# Nanobody variants against a Bacillota inorganic pyrophosphatase

Target, inorganic pyrophosphatase from Bacillota: MENKDIVVDALIEIPLNSRNKYELDHETGRIRLDRVLYSAMIYPTEYGIIENTLAPDGDPLDILVICKDPTFPGCTVPARVLGYLEMIDNGAIDYKLISVVDCDPRYDNVHELSDLPAFELEEIRNFFDNYKVLQGIEVKTGPYHHKEKAAQIIAECRARYQNS

Starting nanobody (numbered sequentially, not by an antibody scheme): QLQLVESGGGLVQAGGSLRLSCTASGRGDLNGWFRQGPGKEREFVALIIGSSGSTYYADSVKGRFTISRDNAKNTLYLQMNSLKSEDTAVYYCAAFFLRYRPMVPYEYWGKGTRVTVSS

Predicted complex (target, then binder):
Amino acid sequence: MENKDIVVDALIEIPLNSRNKYELDHETGRIRLDRVLYSAMIYPTEYGIIENTLAPDGDPLDILVICKDPTFPGCTVPARVLGYLEMIDNGAIDYKLISVVDCDPRYDNVHELSDLPAFELEEIRNFFDNYKVLQGIEVKTGPYHHKEKAAQIIAECRARYQNS
Amino acid sequence: QLQLVESGGGLVQAGGSLRLSCTASGRGDLNGWFRQGPGKEREFVALIIGSSGSTYYADSVKGRFTISRDNAKNTLYLQMNSLKSEDTAVYYCAAFFLRYRPMVPYEYWGKGTRVTVSS
Repeated sequence: MENKDIVVDALIEIPLNSRNKYELDHETGRIRLDRVLYSAMIYPTEYGIIENTLAPDGDPLDILVICKDPTFPGCTVPARVLGYLEMIDNGAIDYKLISVVDCDPRYDNVHELSDLPAFELEEIRNFFDNYKVLQGIEVKTGPYHHKEKAAQIIAECRARYQNS
Repeated sequence: QLQLVESGGGLVQAGGSLRLSCTASGRGDLNGWFRQGPGKEREFVALIIGSSGSTYYADSVKGRFTISRDNAKNTLYLQMNSLKSEDTAVYYCAAFFLRYRPMVPYEYWGKGTRVTVSS
């Protein structure tokens, strides 16, 4: 039986349960606090980027990594991609990849979005629907898409990065 | 150093068929075809996932184009049927790697092969 999983390296910027967004300062090589989420909400997963990608909004492609235990900013984690959440963020199309940490045996049976509890997907949607309200920025979430279409998004964003 | 070379492009009448080939010295985690039409940005056409063989297509080509790979020959194919004038473009094959590997790029591209569909 062939392995159908798609695994990427995700660089974590916001740990699970954090309001803090961290980033690598490339000039100093140190981690710095970039900003604090305006809302009294916490990130429902690990959150970061796939390096060497350029999404349509001009930033690296974003990825959520579901895990039981938080990591730390600047941590690179192996992420098994399940799909993505499509949304409109301040008038621009935005993709949030959805994944589980690939090296935790507690997720060995998770290979598709349908393997996740439906409420967890609703919790993620609710977070993005609401997290920028106090900034006065409209976010409207759309459908979830399967991992094969997420592979297309990754390939497209790789191609865009190379051409920029 | 992965090298990709496309072939099989040419002039074809609308409704016709062409098969593009991409000879590669290796395989990426994702392998696919992109195209760039006159005055347009490069756009996704088709993708095949390296180990599983799962395929995905742009909506504009679904049901008309088929991507496949011959692993023994390290050759990626794009069978294009029911061609339309809108399919006129330079077609590029690509290989993508999803994990960091020292001194190895995340992506490789061929030089492209031109397909012209006349009415």

All structures and binding effects described here were computed, and none was measured.

1. L98I, in the binder's CDR3, ranked far lower than the starting design, which served as the first reference. The leucine had rested against V8, on a target strand, and the model could not place the isoleucine variant with confidence. The two side chains are equal in size and both hydrophobic, so shape may have mattered: isoleucine branches closer to the backbone. The change was dropped.

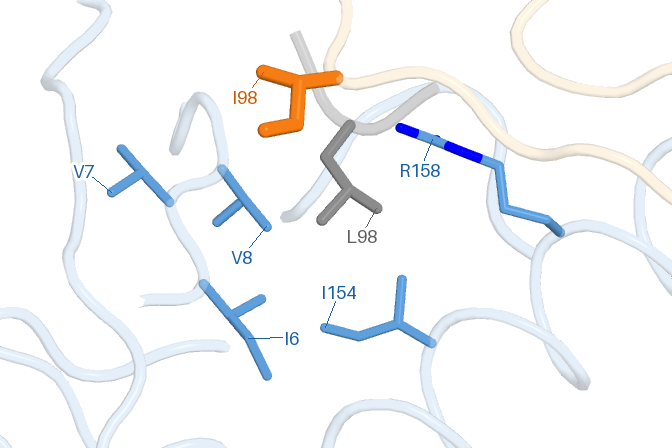
L98I overlaid on the reference pose, with the old side chain in gray, the new one in orange, and target I6, V7, V8, I154 and R158 in blue. Throughout, dashed lines are the polar contacts of just the one model drawn; a bond that most other predictions lack is treated as absent in the text.

2. F96L, also in CDR3, was predicted to diminish binding greatly. The phenylalanine had lain against A155 and R158 on the target helix, and no reliable pose emerged with leucine. Leucine keeps the hydrophobic character but lacks the broad, flat ring, which may be needed to cover an alanine and the stem of an arginine. F96 stayed.

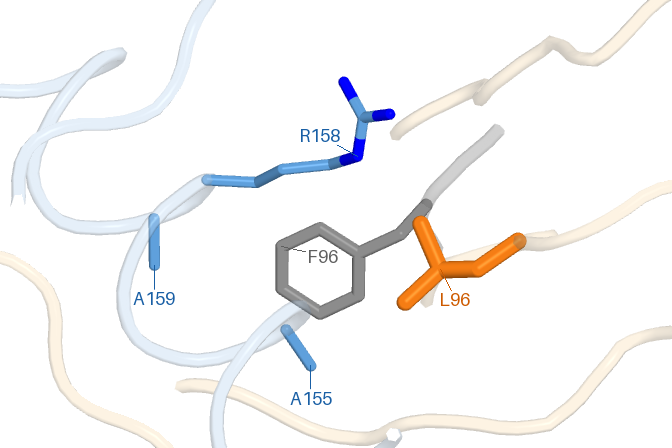
F96L beside target A155, R158 and A159.

3. The CDR2 change S54N was computed to be highly unfavorable. The serine had only grazed target E148, and the asparagine variant had no dependable placement. So faint a contact does not explain so large a loss, and the serine was kept.

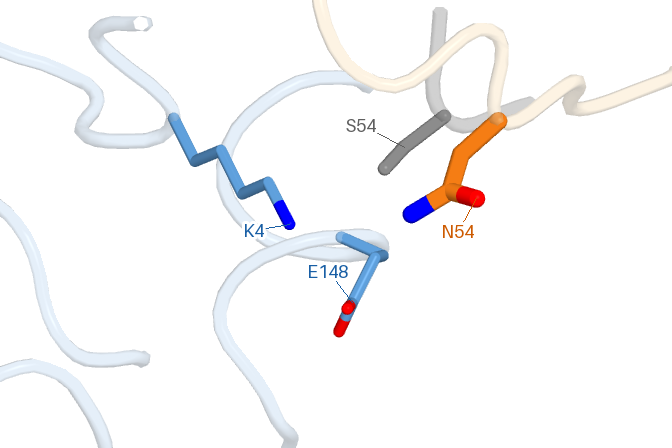
S54N with target K4 and E148.

4. With S52L, the nanobody was expected to be a much weaker binder. This CDR2 serine had sat against K4, in a loop near the target's N-terminus, whereas the variant's pose was uncertain. A larger, greasy side chain plausibly suited that polar, charged stretch poorly. The reference did not change.

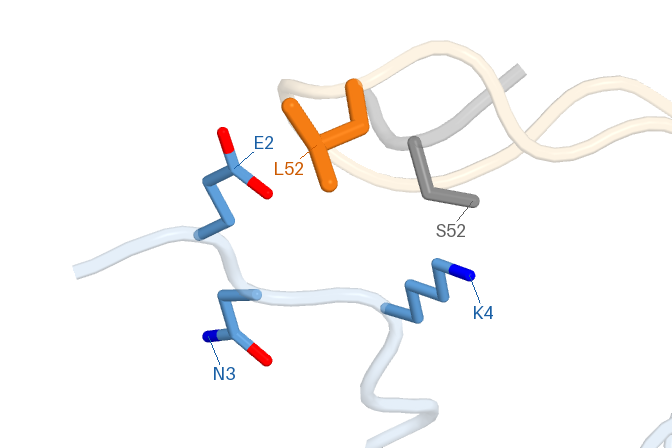
S52L near target E2, N3 and K4.

5. F96N ranked far below the reference. It replaced the ring that had covered target A155 and R158 with a small amide, and the model found no convincing complex. Since a smaller nonpolar residue and a smaller polar one both fared badly, the size or flatness of phenylalanine was probably important. It was again retained.

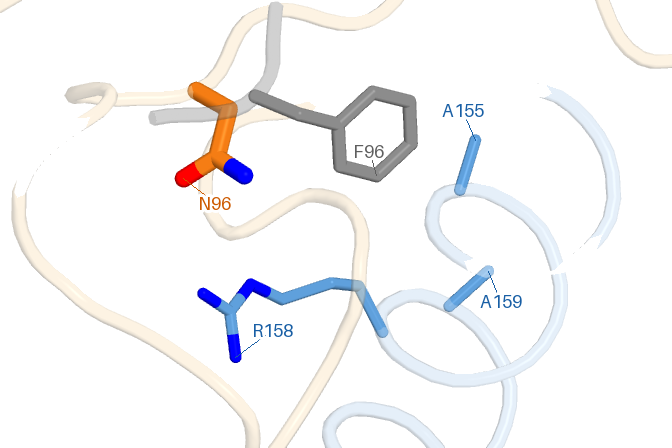
F96N superimposed on the reference pose, with target A155, R158 and A159.

6. L30V, in CDR1, made the design much less likely to bind, by the model. The leucine had reached A151 on the target helix, but the valine variant could not be positioned reliably. An alanine offers only a methyl group, and the shorter valine may have been unable to reach it. The change was discarded.

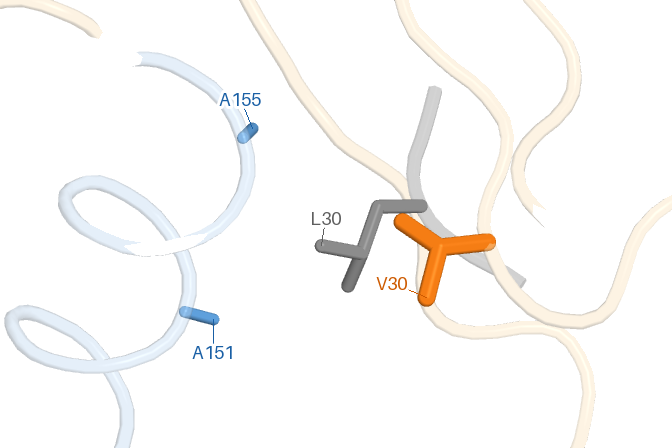
L30V with target A151 and A155.

7. L30Y was predicted to diminish binding sharply. Here the leucine that met target A151 gave way to a larger, rigid ring with a hydroxyl, and no trustworthy pose resulted. Taken with valine, this suggested a closely fitted site that prefers a medium aliphatic side chain. The starting design remained the reference.

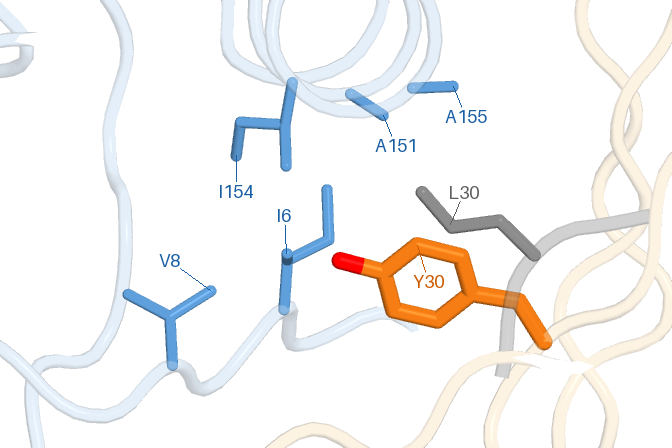
L30Y among target I6, V8, A151, I154 and A155.

8. N31M, at the end of CDR1, ranked far higher and became the new reference. Neither asparagine nor methionine made lasting contact with the target. Elsewhere, binder Y56 came to rest on target E148, giving up its hydrogen bond to K149 and its packing against K149 and Q152. Those shifts do not readily explain the gain. This position usually points into a nanobody's core and is often methionine, so better support for the binding loops is a reasonable inference.

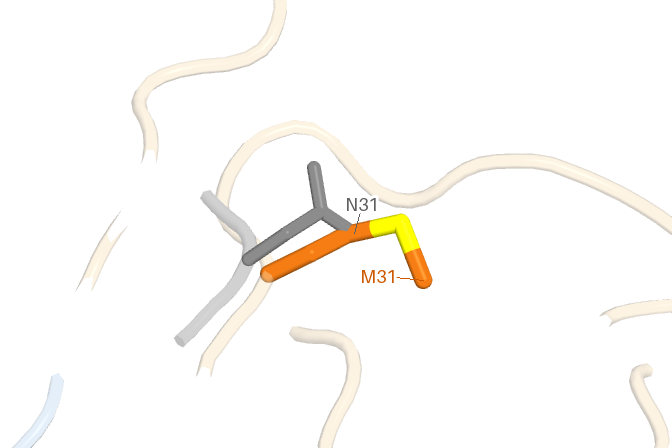
N31M, with no target residue close enough to be drawn.

9. R99W, made in CDR3 of the N31M reference, was computed to be strongly unfavorable. The arginine had run along target strand residues V7, V8 and D9 and formed a salt bridge with D9. The tryptophan variant had no credible pose. Its ring offers plenty of packing surface but no positive charge to pair with the aspartate, which probably contributed to the loss. R99 was kept.

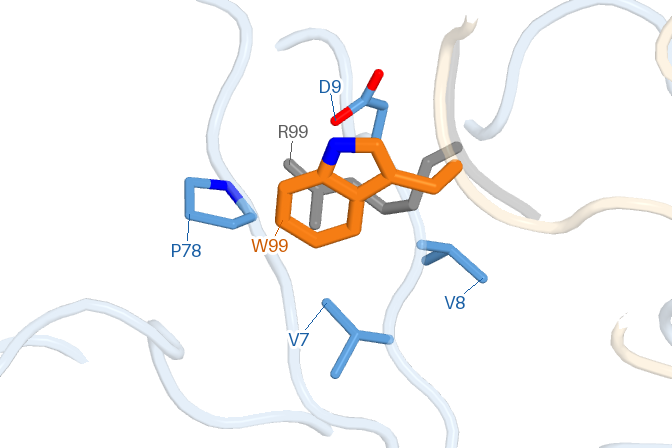
R99W beside target V7, V8, D9 and P78.

10. R99Y gave what was expected to be a far weaker binder, and it was set aside. The arginine's contacts with target V7, V8 and D9 gave way to a complex too uncertain to interpret. Tyrosine can donate a hydrogen bond to a carboxylate, but that apparently could not substitute for a flexible chain with a charged tip.

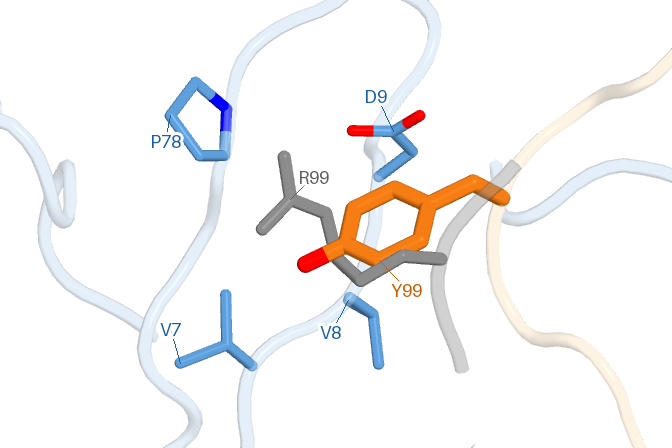
R99Y with target V7, V8, D9 and P78.

11. S51W, in CDR2, ranked much lower and was not adopted. In this reference the serine only brushed target N3, K4 and D5, and with tryptophan the model could not settle on a placement. There was little contact to lose, so crowding of the target loop by the bulky ring seemed the likelier cause.

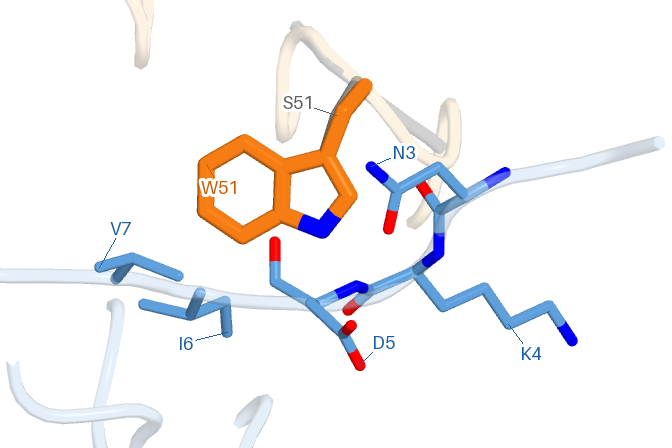
S51W overlaid on the reference pose, with target N3, K4, D5, I6 and V7.

12. By the model, L98W was far less likely to bind. The leucine had packed against target V7 and V8, with a main-chain hydrogen bond to the backbone of D9. Tryptophan spread across target I6, V7, V8, A151 and I154, but its backbone bonded to R158 instead, and binder F97 lost its own backbone bond to R158. The wider contact probably came at the expense of the loop's alignment with the strand, a reminder that touching more residues need not help. L98 stayed.

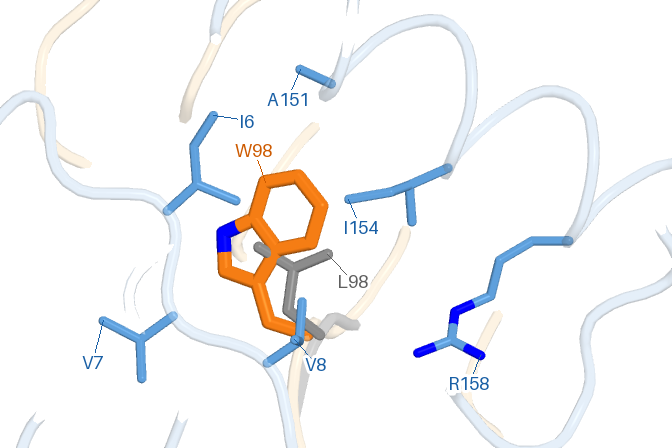
L98W among target I6, V7, V8, A151, I154 and R158.

13. R99H was predicted to diminish binding, though less severely than the tryptophan and tyrosine changes. Histidine held on to target V7 but lost the packing against V8 and D9, along with the salt bridge. Being shorter than arginine and mostly neutral, it presumably could neither span the strand nor complement the aspartate. The N31M design remained the reference.

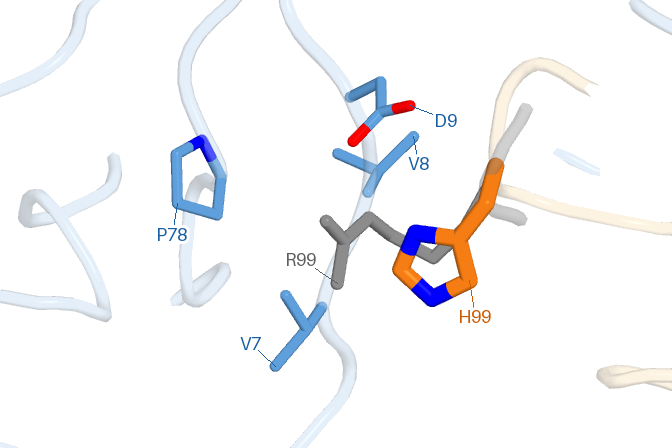
R99H near target V7, V8, D9 and P78.

14. E107D, near the end of CDR3, was predicted to boost binding and was carried forward with N31M. The glutamate had leaned on target R158 and Q162. Aspartate let go of Q162 but stayed against R158 and formed a salt bridge with it, while binder R42 gained contact with target N163. The charge was unchanged, so the likely benefit was geometric: a chain shorter by one methylene placed the carboxylate better against the arginine.

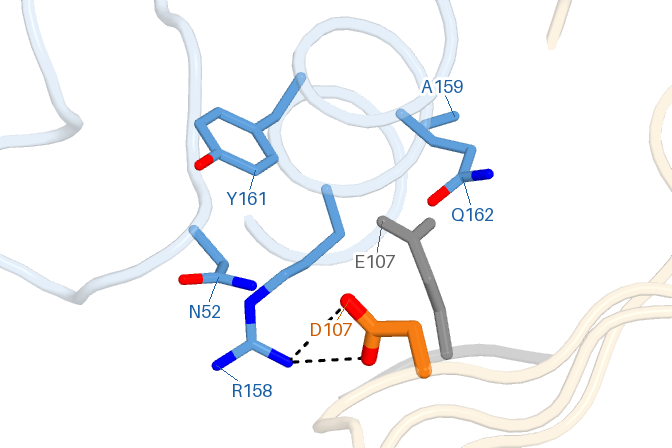
E107D with target N52, R158, A159, Y161 and Q162.

15. Y100P, in CDR3, ranked lower than the N31M/E107D reference and was dropped. The tyrosine's backbone had hydrogen-bonded to target D9, which proline scarcely reached. Binder R99 gained contact with target P78, but binder D107 lost both its packing and its salt bridge with target R158. Proline has no backbone NH and restricts the chain, so it may have removed the local bond and also shifted the rest of the loop.

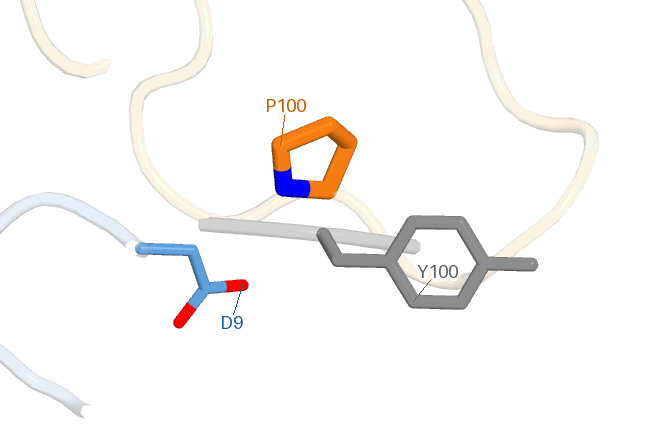
Y100P beside target D9.

16. S51K ranked about level with the reference. The serine in this design hydrogen-bonded to the backbone of target N3, whereas lysine made only glancing contact there. Binder R42 also lost contact with target N163, as did binder I49 with target I6. These interactions seemed to contribute little, and a flexible lysine could perhaps turn toward solvent where tryptophan could not. The change was not carried forward.

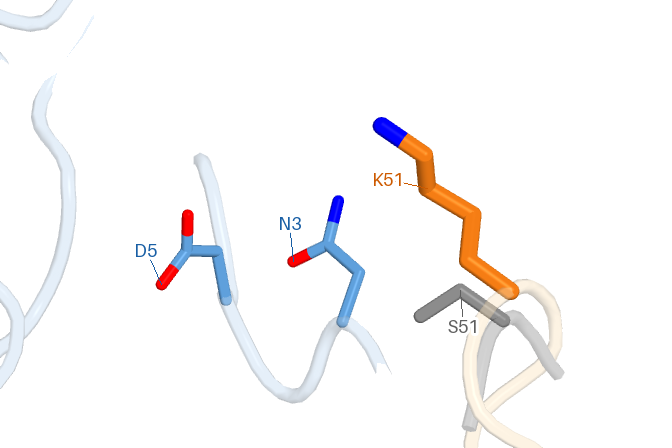
S51K with target N3 and D5.

17. R99Y, now tested alongside N31M/E107D, was again computed to be very unfavorable. This time the tyrosine could be seen resting on target D9, without the arginine's salt bridge or its contacts with V7 and V8. The gain at binder position 107 evidently did not make that arginine dispensable, and the reference stood.

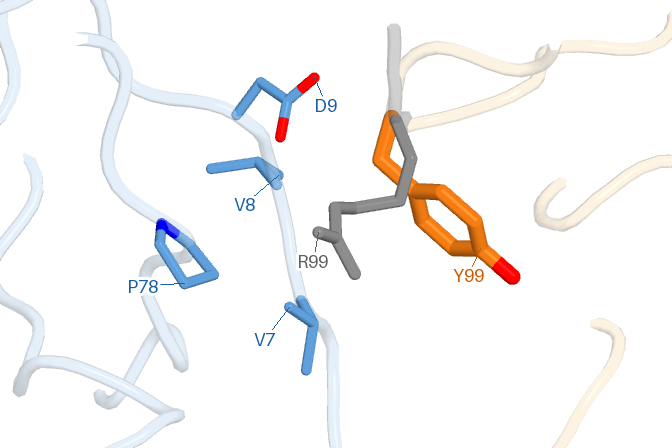
R99Y near target V7, V8, D9 and P78.

18. S51T left predicted binding essentially unchanged. Like serine, threonine hydrogen-bonded to the backbone of target N3. It keeps the hydroxyl, and its extra methyl appeared to be tolerated without adding anything, so the serine stayed.

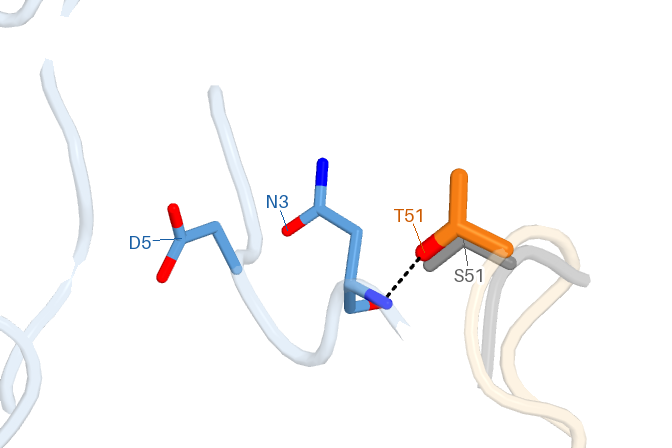
S51T beside target N3 and D5.

The best design overall was N31M/E107D, which ranked far higher than the start and had a confidently predicted interface: QLQLVESGGGLVQAGGSLRLSCTASGRGDLMGWFRQGPGKEREFVALIIGSSGSTYYADSVKGRFTISRDNAKNTLYLQMNSLKSEDTAVYYCAAFFLRYRPMVPYDYWGKGTRVTVSS

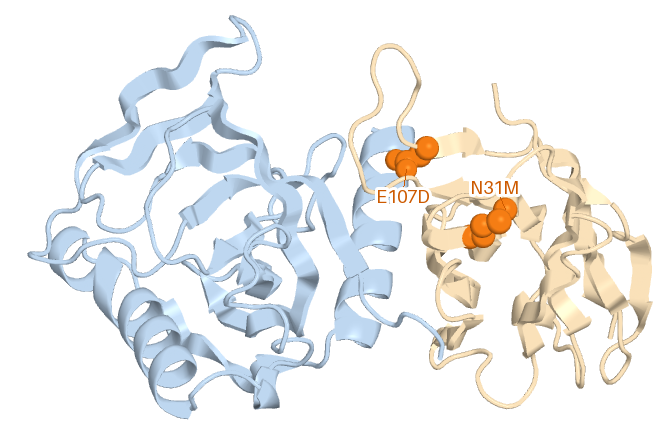
The whole final complex, with the target in pale blue, the binder in pale orange, and the side chains changed by N31M/E107D as orange spheres.

The predictions favored a binder that engages both the target strand from I6 to D9 and the helix from E148 to N163. Along the strand, they preferred leucine at binder position 98, against target V8, and arginine at 99, whose long chain packed along the strand and paired with D9. The backbones of binder L98 and Y100 also bonded to target D9. On the helix, they preferred leucine at binder position 30 for target A151, a phenylalanine ring at 96 for A155 and R158, and the short acid aspartate at 107 for R158. Binder F34, F44, L47 and W109 also lined the helix, though none was varied.

The largest predicted gain came from methionine at binder position 31, which had no steady contact with the target. In CDR2, serine was preferred over the one alternative tried at each of 52 and 54, while 51 accepted serine, threonine or lysine. The binder changes to avoid, by these predictions, were aromatic replacements for R99, smaller residues at 96, valine or tyrosine at 30, isoleucine or tryptophan at 98, proline at 100 and tryptophan at 51.